# Shaping a minibinder against a Gfo/Idh/MocA family oxidoreductase

The surface our binder covers centres on an exposed β-strand edge, with hydrophobic side chains beside it and a loop leading on to helices rich in charged residues. It belongs to a Gfo/Idh/MocA family oxidoreductase from Bacillota.

Target sequence: MKKLSFVVVGSGFRAMFYGRIARTYPELFEMKYMLCRSQEKADRIRTQTGFSVTTSKEACEACRPDFVVVAVNKANIADVAEEWALRGHAVLTETPAGASLEQLERIWELRERCGCRIQVAEQYFHYPSLSVGMKYIERGDIGEPFSLYISAAHDYHGASIMRKYLSVGQEAFAVAAKRFRFPLTETDSREGAVTDGRTTLRERDIALFEFVSGKIGLYDFSGEQYHSFIRSRHIIVRGRDGELSDQVLYRLDDRHYPRTKILLPELEPRYRVLETKRIRDYVRMWKPELSLDEIEDEYAIACMLYDMGDYIASGKEIYPLRDALQDAYMWLVLQEAVQKPGKQMYARKMPWNAG

Starting binder, 80 residues: FLDMAGLEVLVDFGNRHDVRDEVIAGFLQILDVEIADIAENDFDTDDPADRAEIVRRLQSALDEHLEDFPGVTVTVRWTN

Here is the predicted structure of the unmutated complex.
């Protein structure tokens, strides 16, 4: 496979992942530029990281990258992706695919009517700790899955995981939801552990998704779960012939005797070239006390960069645009349901549902 | 983390389903600790000697936990 070149539009937290990955695998990737709005910020990032940083869109286009990564804030991401796509670039844009129904429909129209090349950087299905479970369930190890409980990821990421585990594809759905507010004693912060007993009021969304097939998804999430030592994160999938409870697979053998397997993370053979020891060693230079989740996130983003090679060469979509649009749409309907507790919100048929 | 493709941890409870939750809870804790240690020692999951040592370490630690649970067995092995 030829070496892939890209520019990154954006200079925030998520943008830094792409620069680090290009440095980790210089034989596979080249980040030609990171595009900042401010010369002052560009100079800081260059000094701190050694990345090639510019404020010039013209410089980004003149270097003729194979694709453009869009990593800006949620409100602008769809508009920026549209801008670069209409100028003829292949685009890998961060989640969500859009923040309004109008933006989602426009992204689909760019693909269908204008022939624009757009992919969305959804990472969770690439996490080895999650994809191993998805593989066993797709093989039929629990029979047909019919329910999922998830308290592990927010918003459109929760939708992505739900859709993958339940195999609901583009199915119509309905959502009922309610937002609760509860006190939490803080245990962690960006500045380290918190032990002074201070409390904050945190929002928790509970939602029931019902798909037309009769499958269900129970969504249970609060942002506190990313930064709390007194919260845990769970995914439980039930099917006719078994259950996956986090990493524990309960199933039946061919003679219907119960069998239990503890799943361990697995790397897909396709991504063998992405040696995970290299990611671990490089990221530890920046933050020596990395958690498993942080390493998986870096790995998953490297997989998405690698997948752009196939997309550019042949149009093969490892995570199809329609799936990212549906993830974002499920998130939008969830938000509507949260604003109208006691009512069930029904999905409308969307142009990307056909297929 | 290590590429665990093909590494199987299979638990057979026999007729001891009464201890399932306690056995699994202990196994998850042991695996978390042992896999973290293996990752720190730069094992190569393509090297036959390292593959054998990974199995030996995991099997031994899990078997030790099972000393209190007669009738339950665990198998750790590479299937590829």
């Amino acid at each position: 496979m030829k070496k892939l070149s890209f520019v990154v539009v954006g200079s925030g937290f998520r943008a830094m992942f792409y620069g680090r990955i290009a440095r980790t695998y210089p034989e596979l990737f080249e980040m030609k530029y990171m595009l900042c709005r401010s010369q002052e910020k560009a100079d800081r990032i260059r000094t701190q990281t050694g990345f090639s940083v510019t404020t010039s869109k013209e410089a980004c286009e003149a270097c003729r990258p194979d694709f453009v990564v869009v990593a800006v804030n949620k409100a602008n991401i769809a508009d920026v992706a549209e801008e670069w796509a209409l100028r003829g670039h292949a685009v890998l844009t961060e989640t969500p695919a859009g923040a309004s129904l109008e933006q989602l429909e426009r992204i689909w129209e760019l693909r269908e009517r204008c022939g624009c090349r757009i992919q969305v950087a959804e990472q969770y299905f690439h996490y080895p700790s999650l994809s191993v479970g998805m593989k066993y369930i797709e093989r039929g190890d629990i029979g047909e899955p019919f329910s999922l409980y998830i308290s592990a990821a927010h918003d459109y990421h929760g939708a992505s995981i739900m859709r993958k585990y339940l195999s609901v594809g583009q199915e119509a759905f309905a959502v009922a939801a309610k937002r609760f507010r509860f006190p939490l004693t803080e245990t962690d912060s960006r500045e380290g552990a918190v032990t002074d007993g201070r409390t904050t009021l945190r929002e928790r969304d509970i939602a029931l998704f019902e798909f037309v097939s009769g499958k269900i998804g129970l969504y249970d999430f609060s942002g506190e779960q990313y930064h709390s030592f007194i919260r845990s994160r769970h995914i439980i999938v039930r099917g006719r012939d078994g259950e996956l409870s986090d990493q524990v697979l309960y199933r039946l053998d061919d003679r219907h005797y119960p069998r239990t397997k503890i799943l361990l993370p697995e790397l897909e053979p396709r991504y063998r070239v992405l040696e995970t020891k290299r990611i671990r060693d490089y990221v530890r230079m920046w933050k020596p006390e990395l958690s498993l989740d942080e390493i998986e996130d870096e790995y998953a983003i490297a997989c998405m960069l690698y997948d752009m090679g196939d997309y550019i060469a042949s149009g093969k979509e490892i995570y199809p645009l329609r799936d990212a649009l549906q993830d974002a749409y499920m998130w939008l309907v969830l938000q509507e349901a949260v604003q109208k507790p006691g009512k069930q919100m029904y999905a409308r048929k969307m142009p990307w549902n056909a297929g | 983390f290590l590429d665990m493709a093909g590494l199987e941890v299979l638990v057979d409870f026999g007729n001891r389903h009464d201890v399932r939750d306690e056995v699994i809870a202990g196994f998850l804790q042991i695996l978390d600790v042992e896999i973290a240690d293996i990752a720190e020692n730069d094992f190569d999951t393509d090297d036959p000697a390292d593959r054998a040592e990974i199995v030996r370490r995991l099997q031994s630690a899990l078997d030790e936990h099972l000393e209190d649970f007669p009738g339950v067995t665990v198998t750790v092995r590479w299937t590829n």

Every structure and binding effect here is predicted; nothing has been measured.

The binder's first strand pairs with target T260 and I262, its N-terminal loop follows target L264 to L267, and its first helix runs from target Y250 to R280. Each step alters the reference, meaning the best design so far. Residues belong to the binder unless marked as the target's.

## The paired strand and the helix beside it

Problem: Does V11I, in the first strand, hurt or help binding?

Solution: Neither, by prediction, so the reference stays. Both residues form a backbone hydrogen bond with target T260. The larger isoleucine also rests against target T260 and I262, but added contact need not bring an advantage.

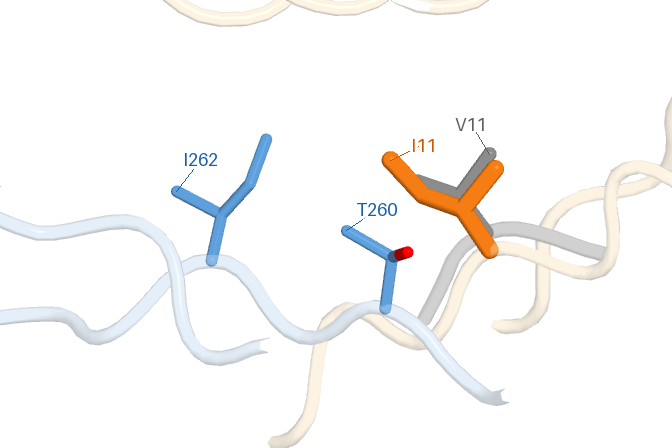
V11I, with the old side chain gray, the new one orange, and target T260 and I262 blue. In every panel, a dashed line is a polar contact in that particular model; the text goes by what most predictions agree on, which may be fewer bonds.

Problem: Which binds more tightly, the reference or a variant with the helix changes R20D, A39L and E40A?

Solution: The reference, by a wide predicted margin. There, R20 lies against target Y250, the A39 backbone hydrogen-bonds to target R280, and E40 forms a salt bridge with target R284. The variant cannot be placed reliably. Losing the arginine's reach and the glutamate's charge may matter, but this step cannot apportion blame.

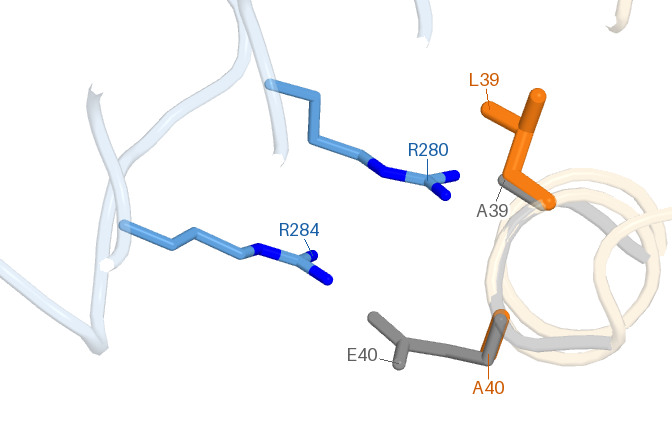
A39L and E40A laid onto the reference pose, near target R280 and R284.

Problem: Should we prioritize L10F in the strand, together with F27L and L28R in the helix?

Solution: No, predicted binding falls. L10 only grazes target T260, whereas F10 meets target K261, and L27 still touches target I262. R28 keeps target V248 but trades target Q247 for I262. A charge beside those hydrophobic residues, or less bulk at position 27, could explain the cost.

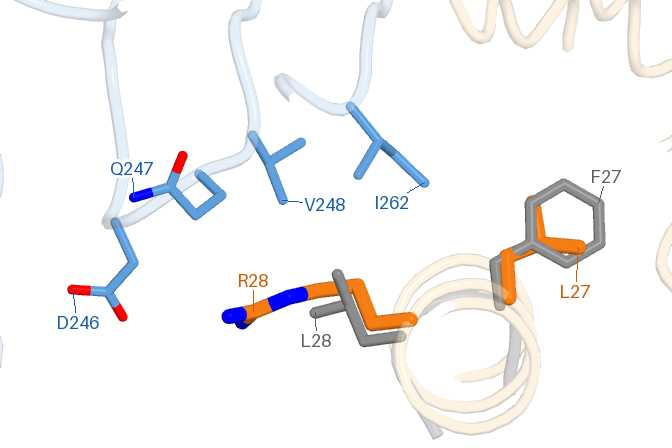
L28R and F27L with target D246, Q247, V248 and I262.

Problem: True or false: a variant with V9L in the strand and F13H in the following loop binds about as well as the reference?

Solution: False; it is predicted to bind far worse. In the reference, V9 pairs with target I262 through the backbone and packs against it, while F13 covers target T260. No dependable pose emerges for the variant. Perhaps leucine suits the strand less than β-branched valine, or polar histidine replaces phenylalanine poorly.

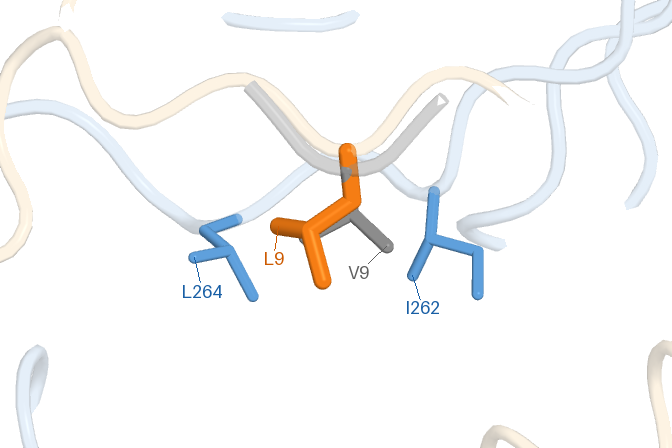
V9L beside target I262 and L264.

Problem: What do L10V in the strand and D42A, just past the helix, do to affinity?

Solution: They lower predicted affinity sharply. L10 has little target contact to lose, whereas D42 forms a salt bridge with target K277 that alanine cannot make. The lost charge is the natural suspect, although the changes come together and the variant's placement is uncertain.

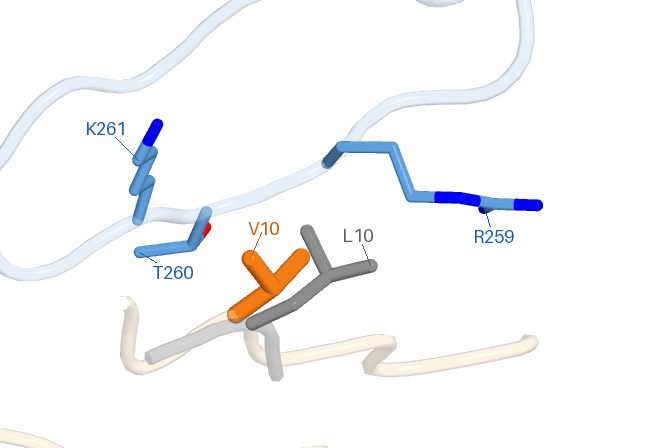
L10V opposite target R259, T260 and K261.

Problem: Plainly, do the helix changes F27W and I35M help or harm binding?

Solution: They harm it in the prediction. Position 27 touches target I262 before and after, and position 35 likewise keeps target L264, so the contacts do not explain the loss. The starting design remains our reference.

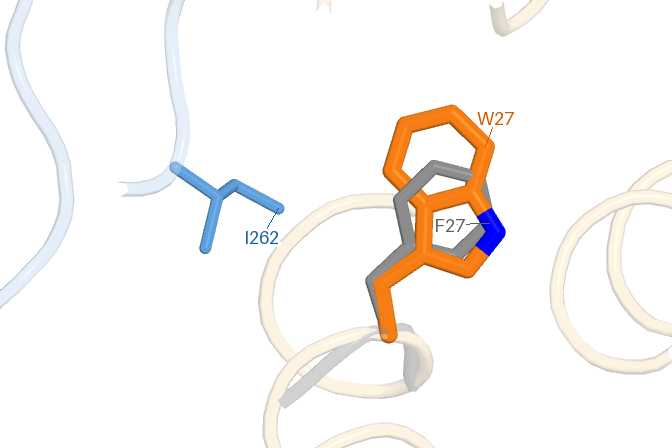
F27W next to target I262.

## The N-terminal loop and the end of the helix

Problem: Say whether M4F, in the N-terminal loop, hurts or helps binding.

Solution: It helps predicted binding, and M4F joins the reference. Like methionine, phenylalanine lies on target L264 and P265 and keeps a backbone hydrogen bond with that proline. A rigid aromatic ring plausibly fits this hydrophobic patch better than a flexible chain. Nearby, F1 gains target P265 and leaves target P128, L267 and Y299.

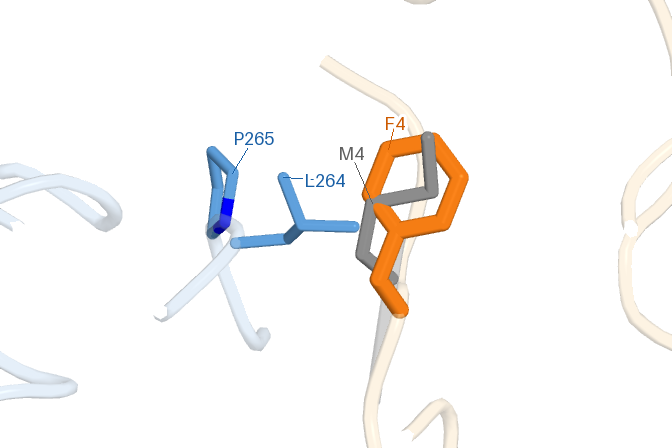
M4F against target L264 and P265.

Problem: Compare the reference with a variant carrying H17Y, in the loop before the helix, and A39D, near the helix's end. Which binds more tightly?

Solution: Neither; the predictions look equivalent, and we keep neither change. Tyrosine settles against target P258, which histidine only brushes in the reference, and D39 retains the backbone hydrogen bond to target R280.

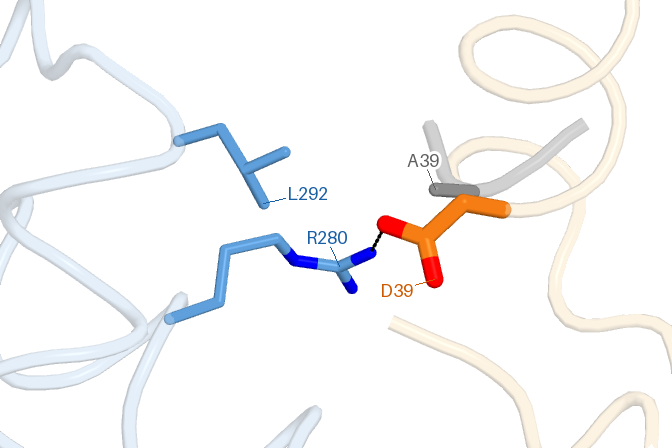
A39D, shown with target R280 and L292.

Problem: Should we prioritize A39D on its own?

Solution: There is no particular reason to; computed binding is about unchanged, and A39 stays. The backbone bond to target R280 persists, with no salt bridge. As in the previous step, F1 exchanges target P265 for P128, L267 and L292. Together, the two steps suggest that H17Y adds little.

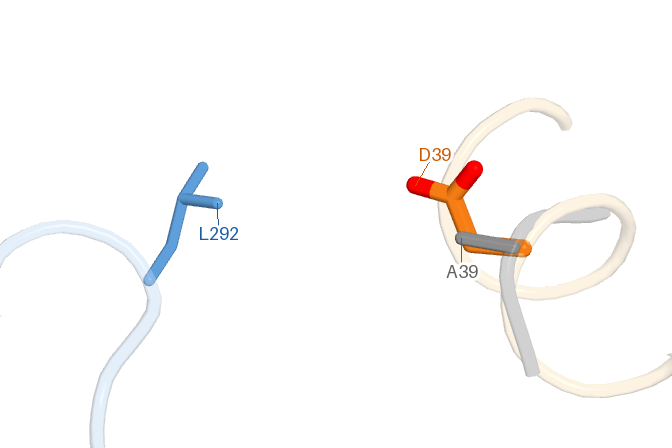
A39D, shown with target L292.

Problem: Claim: the loop variant F4L and the reference bind about equally. True or false?

Solution: False; modelled binding is far worse. Leucine keeps target L264 and the backbone bond, but both it and F1 lose their packing against target P265. A salt bridge gained between E8 and target K261 does not compensate. The ring's fit probably matters beyond mere contact, since M4 loses that same packing in the V11I step without penalty.

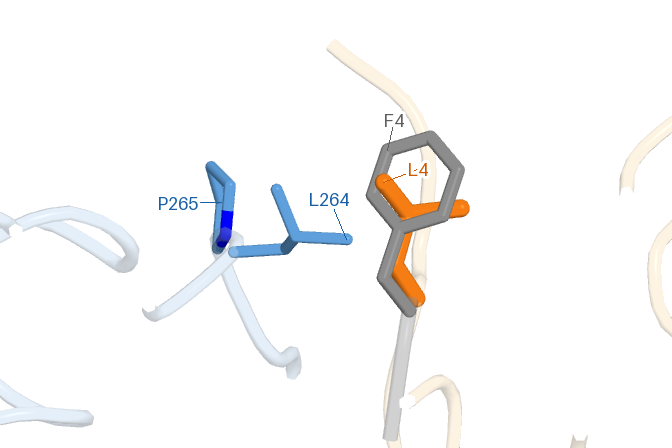
F4L beside target L264 and P265.

Problem: What do D3A and A5G, in the same loop, do to affinity?

Solution: They greatly lower expected affinity. In the reference, D3 touches target L267, hydrogen-bonds to its backbone and pairs with the charge of target R272, while A5 rests on target E266. The variant has no trustworthy pose. Alanine cannot supply those polar bonds, and glycine may loosen the loop, so either could contribute.

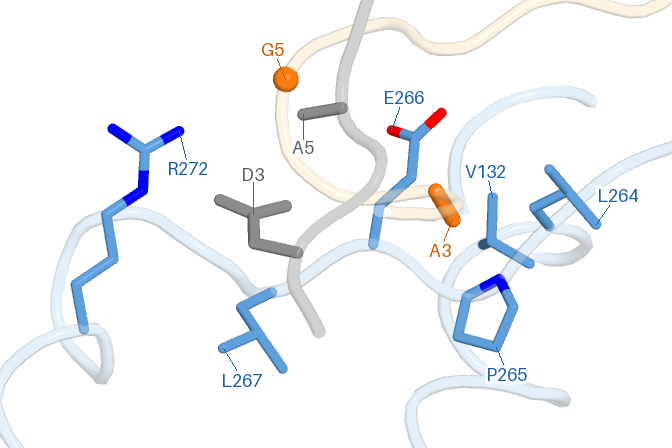
D3A and A5G laid onto the reference pose, near target E266, L267 and R272.

Problem: Tell me plainly whether F1M at the N-terminus, with A39E in the helix, helps or harms binding.

Solution: The pair helps, by prediction, and both changes enter the reference. F1 touches target P265 and E296, whereas M1 nestles among target P128, T276, E296 and Y299, keeping the backbone bond to target T276. E39, like alanine, shows only its backbone bond to target R280. Flexible methionine may fit the pocket better, though neither change is tested alone.

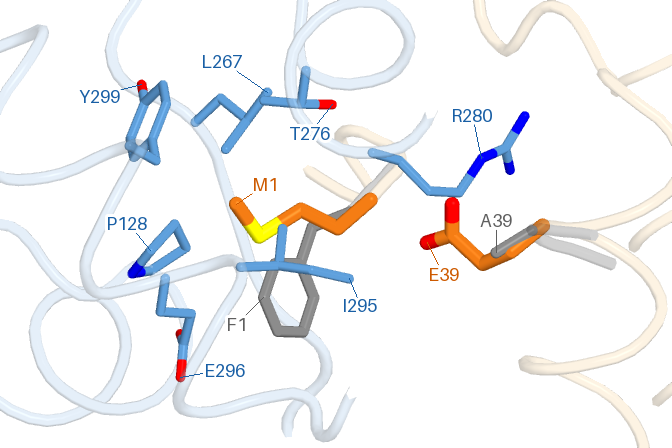
F1M and A39E with target residues including P128, T276, R280, E296 and Y299.

## The periphery and core of the interface

Problem: Does Q29E, midway along the helix, hurt or help binding?

Solution: Neither, as computed, so Q29 stays. Neither side chain makes lasting contact with the target, which probably leaves the new charge little to act on.

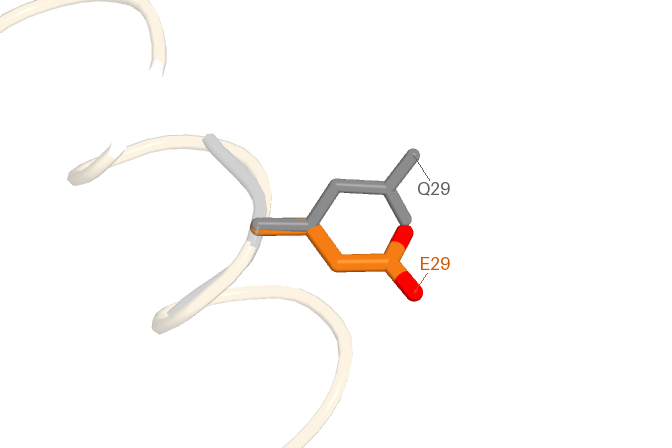
Q29E, with no target residue close enough to draw.

Problem: Which binds more tightly, the reference or a variant with V11R and D12W in the strand and R20I in the helix?

Solution: The reference is predicted to, by a long way. Its V11 pairs with and leans on target T260, R20 meets target Y250, and D12 has no steady partner. The variant finds no convincing placement. Bulky newcomers may disrupt strand pairing, or isoleucine may miss the target's tyrosine.

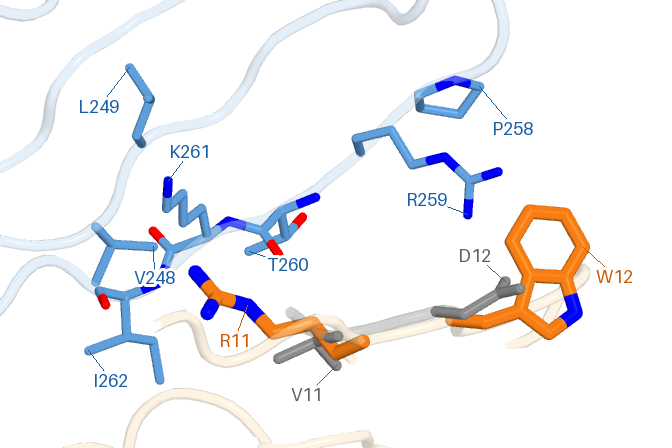
D12W and V11R laid onto the reference pose, along target P258 to I262.

Problem: Should we prioritize the loop change N15D, combined with I38M and E39D in the helix?

Solution: Yes; predicted binding rises, and all three enter the reference. Positions 15 and 38 have no persistent target contact before or after. D39 keeps the backbone bond to target R280 and adds a salt bridge with it, while M1 gains target L292. The bridge is a tempting explanation, but aspartate here makes neither a bridge nor a difference in the earlier steps, so any benefit seems to depend on the surrounding sequence.

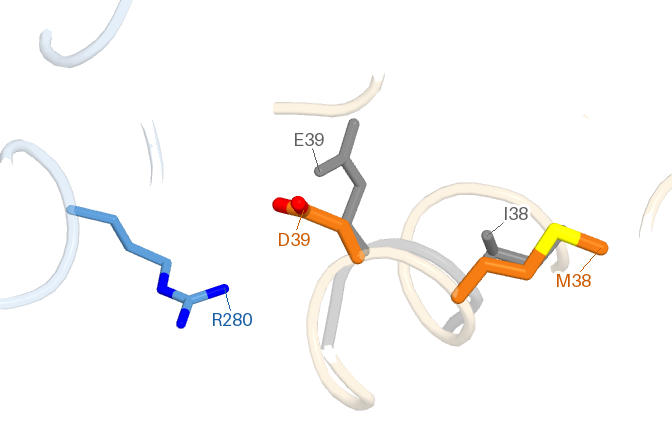
E39D and I38M with target R280.

Problem: True or false: F4L in the loop, with L28Q and D37F in the helix, leaves binding about equal?

Solution: False; predicted binding is far worse. L4 again loses its packing against target P265. Q28 only skims target Q247 and V248, which leucine covers, and I35 loses target L264. Position 37 has no steady contact either way. F4L is costly alone and may account for much of this loss.

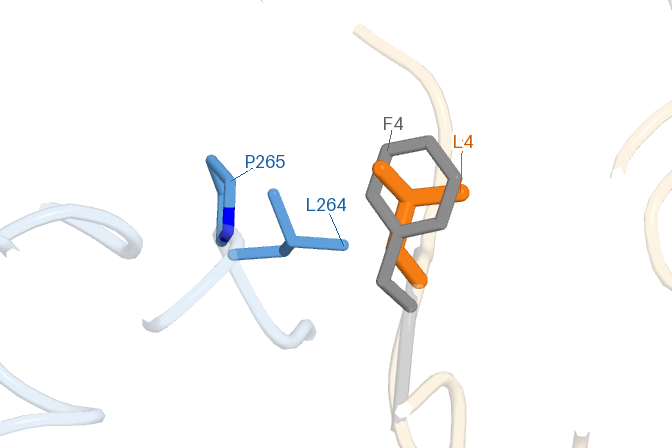
F4L in this combination, beside target L264 and P265.

## The whole interface

The best design carries F1M, M4F, N15D, I38M and A39D. It is predicted to bind far better than the start, with a confidently modelled interface.

Final sequence: MLDFAGLEVLVDFGDRHDVRDEVIAGFLQILDVEIADMDENDFDTDDPADRAEIVRRLQSALDEHLEDFPGVTVTVRWTN

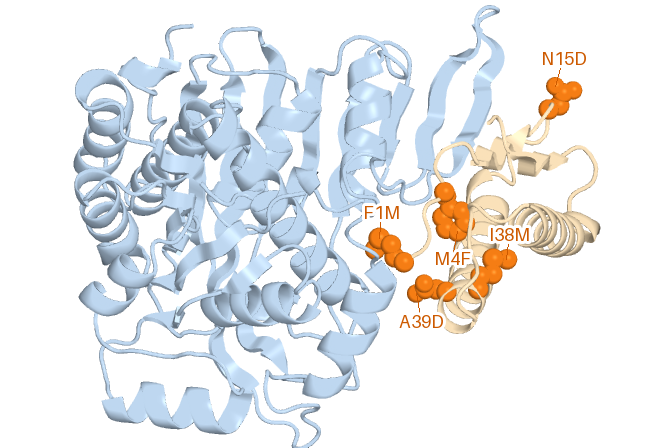
The final complex, with the target pale blue, the binder pale orange, and side chains that differ from the start as orange spheres.

What does this target want? The predictions most clearly favor phenylalanine at position 4, over target L264 and P265, with methionine behind it and leucine a poor substitute. Around it they favor M1 in the pocket by target P128 and T276, and D3 against target L267, though both inferences rest on combined changes.

In the middle, the favored design pairs β-branched V9 and V11 with target I262 and T260. Hydrophobic F13, I24, F27, L28, L31 and I35 cover target V248, T260, I262 and L264, and R20 lies on target Y250. At the rim, acidic D39, E40, D42 and D46 face basic target R272, K277, R280 and R284.

The predictions disfavor combinations that strip acids from positions 3, 40 or 42, replace R20 or F27, crowd the paired strand, or put a polar side chain at position 28.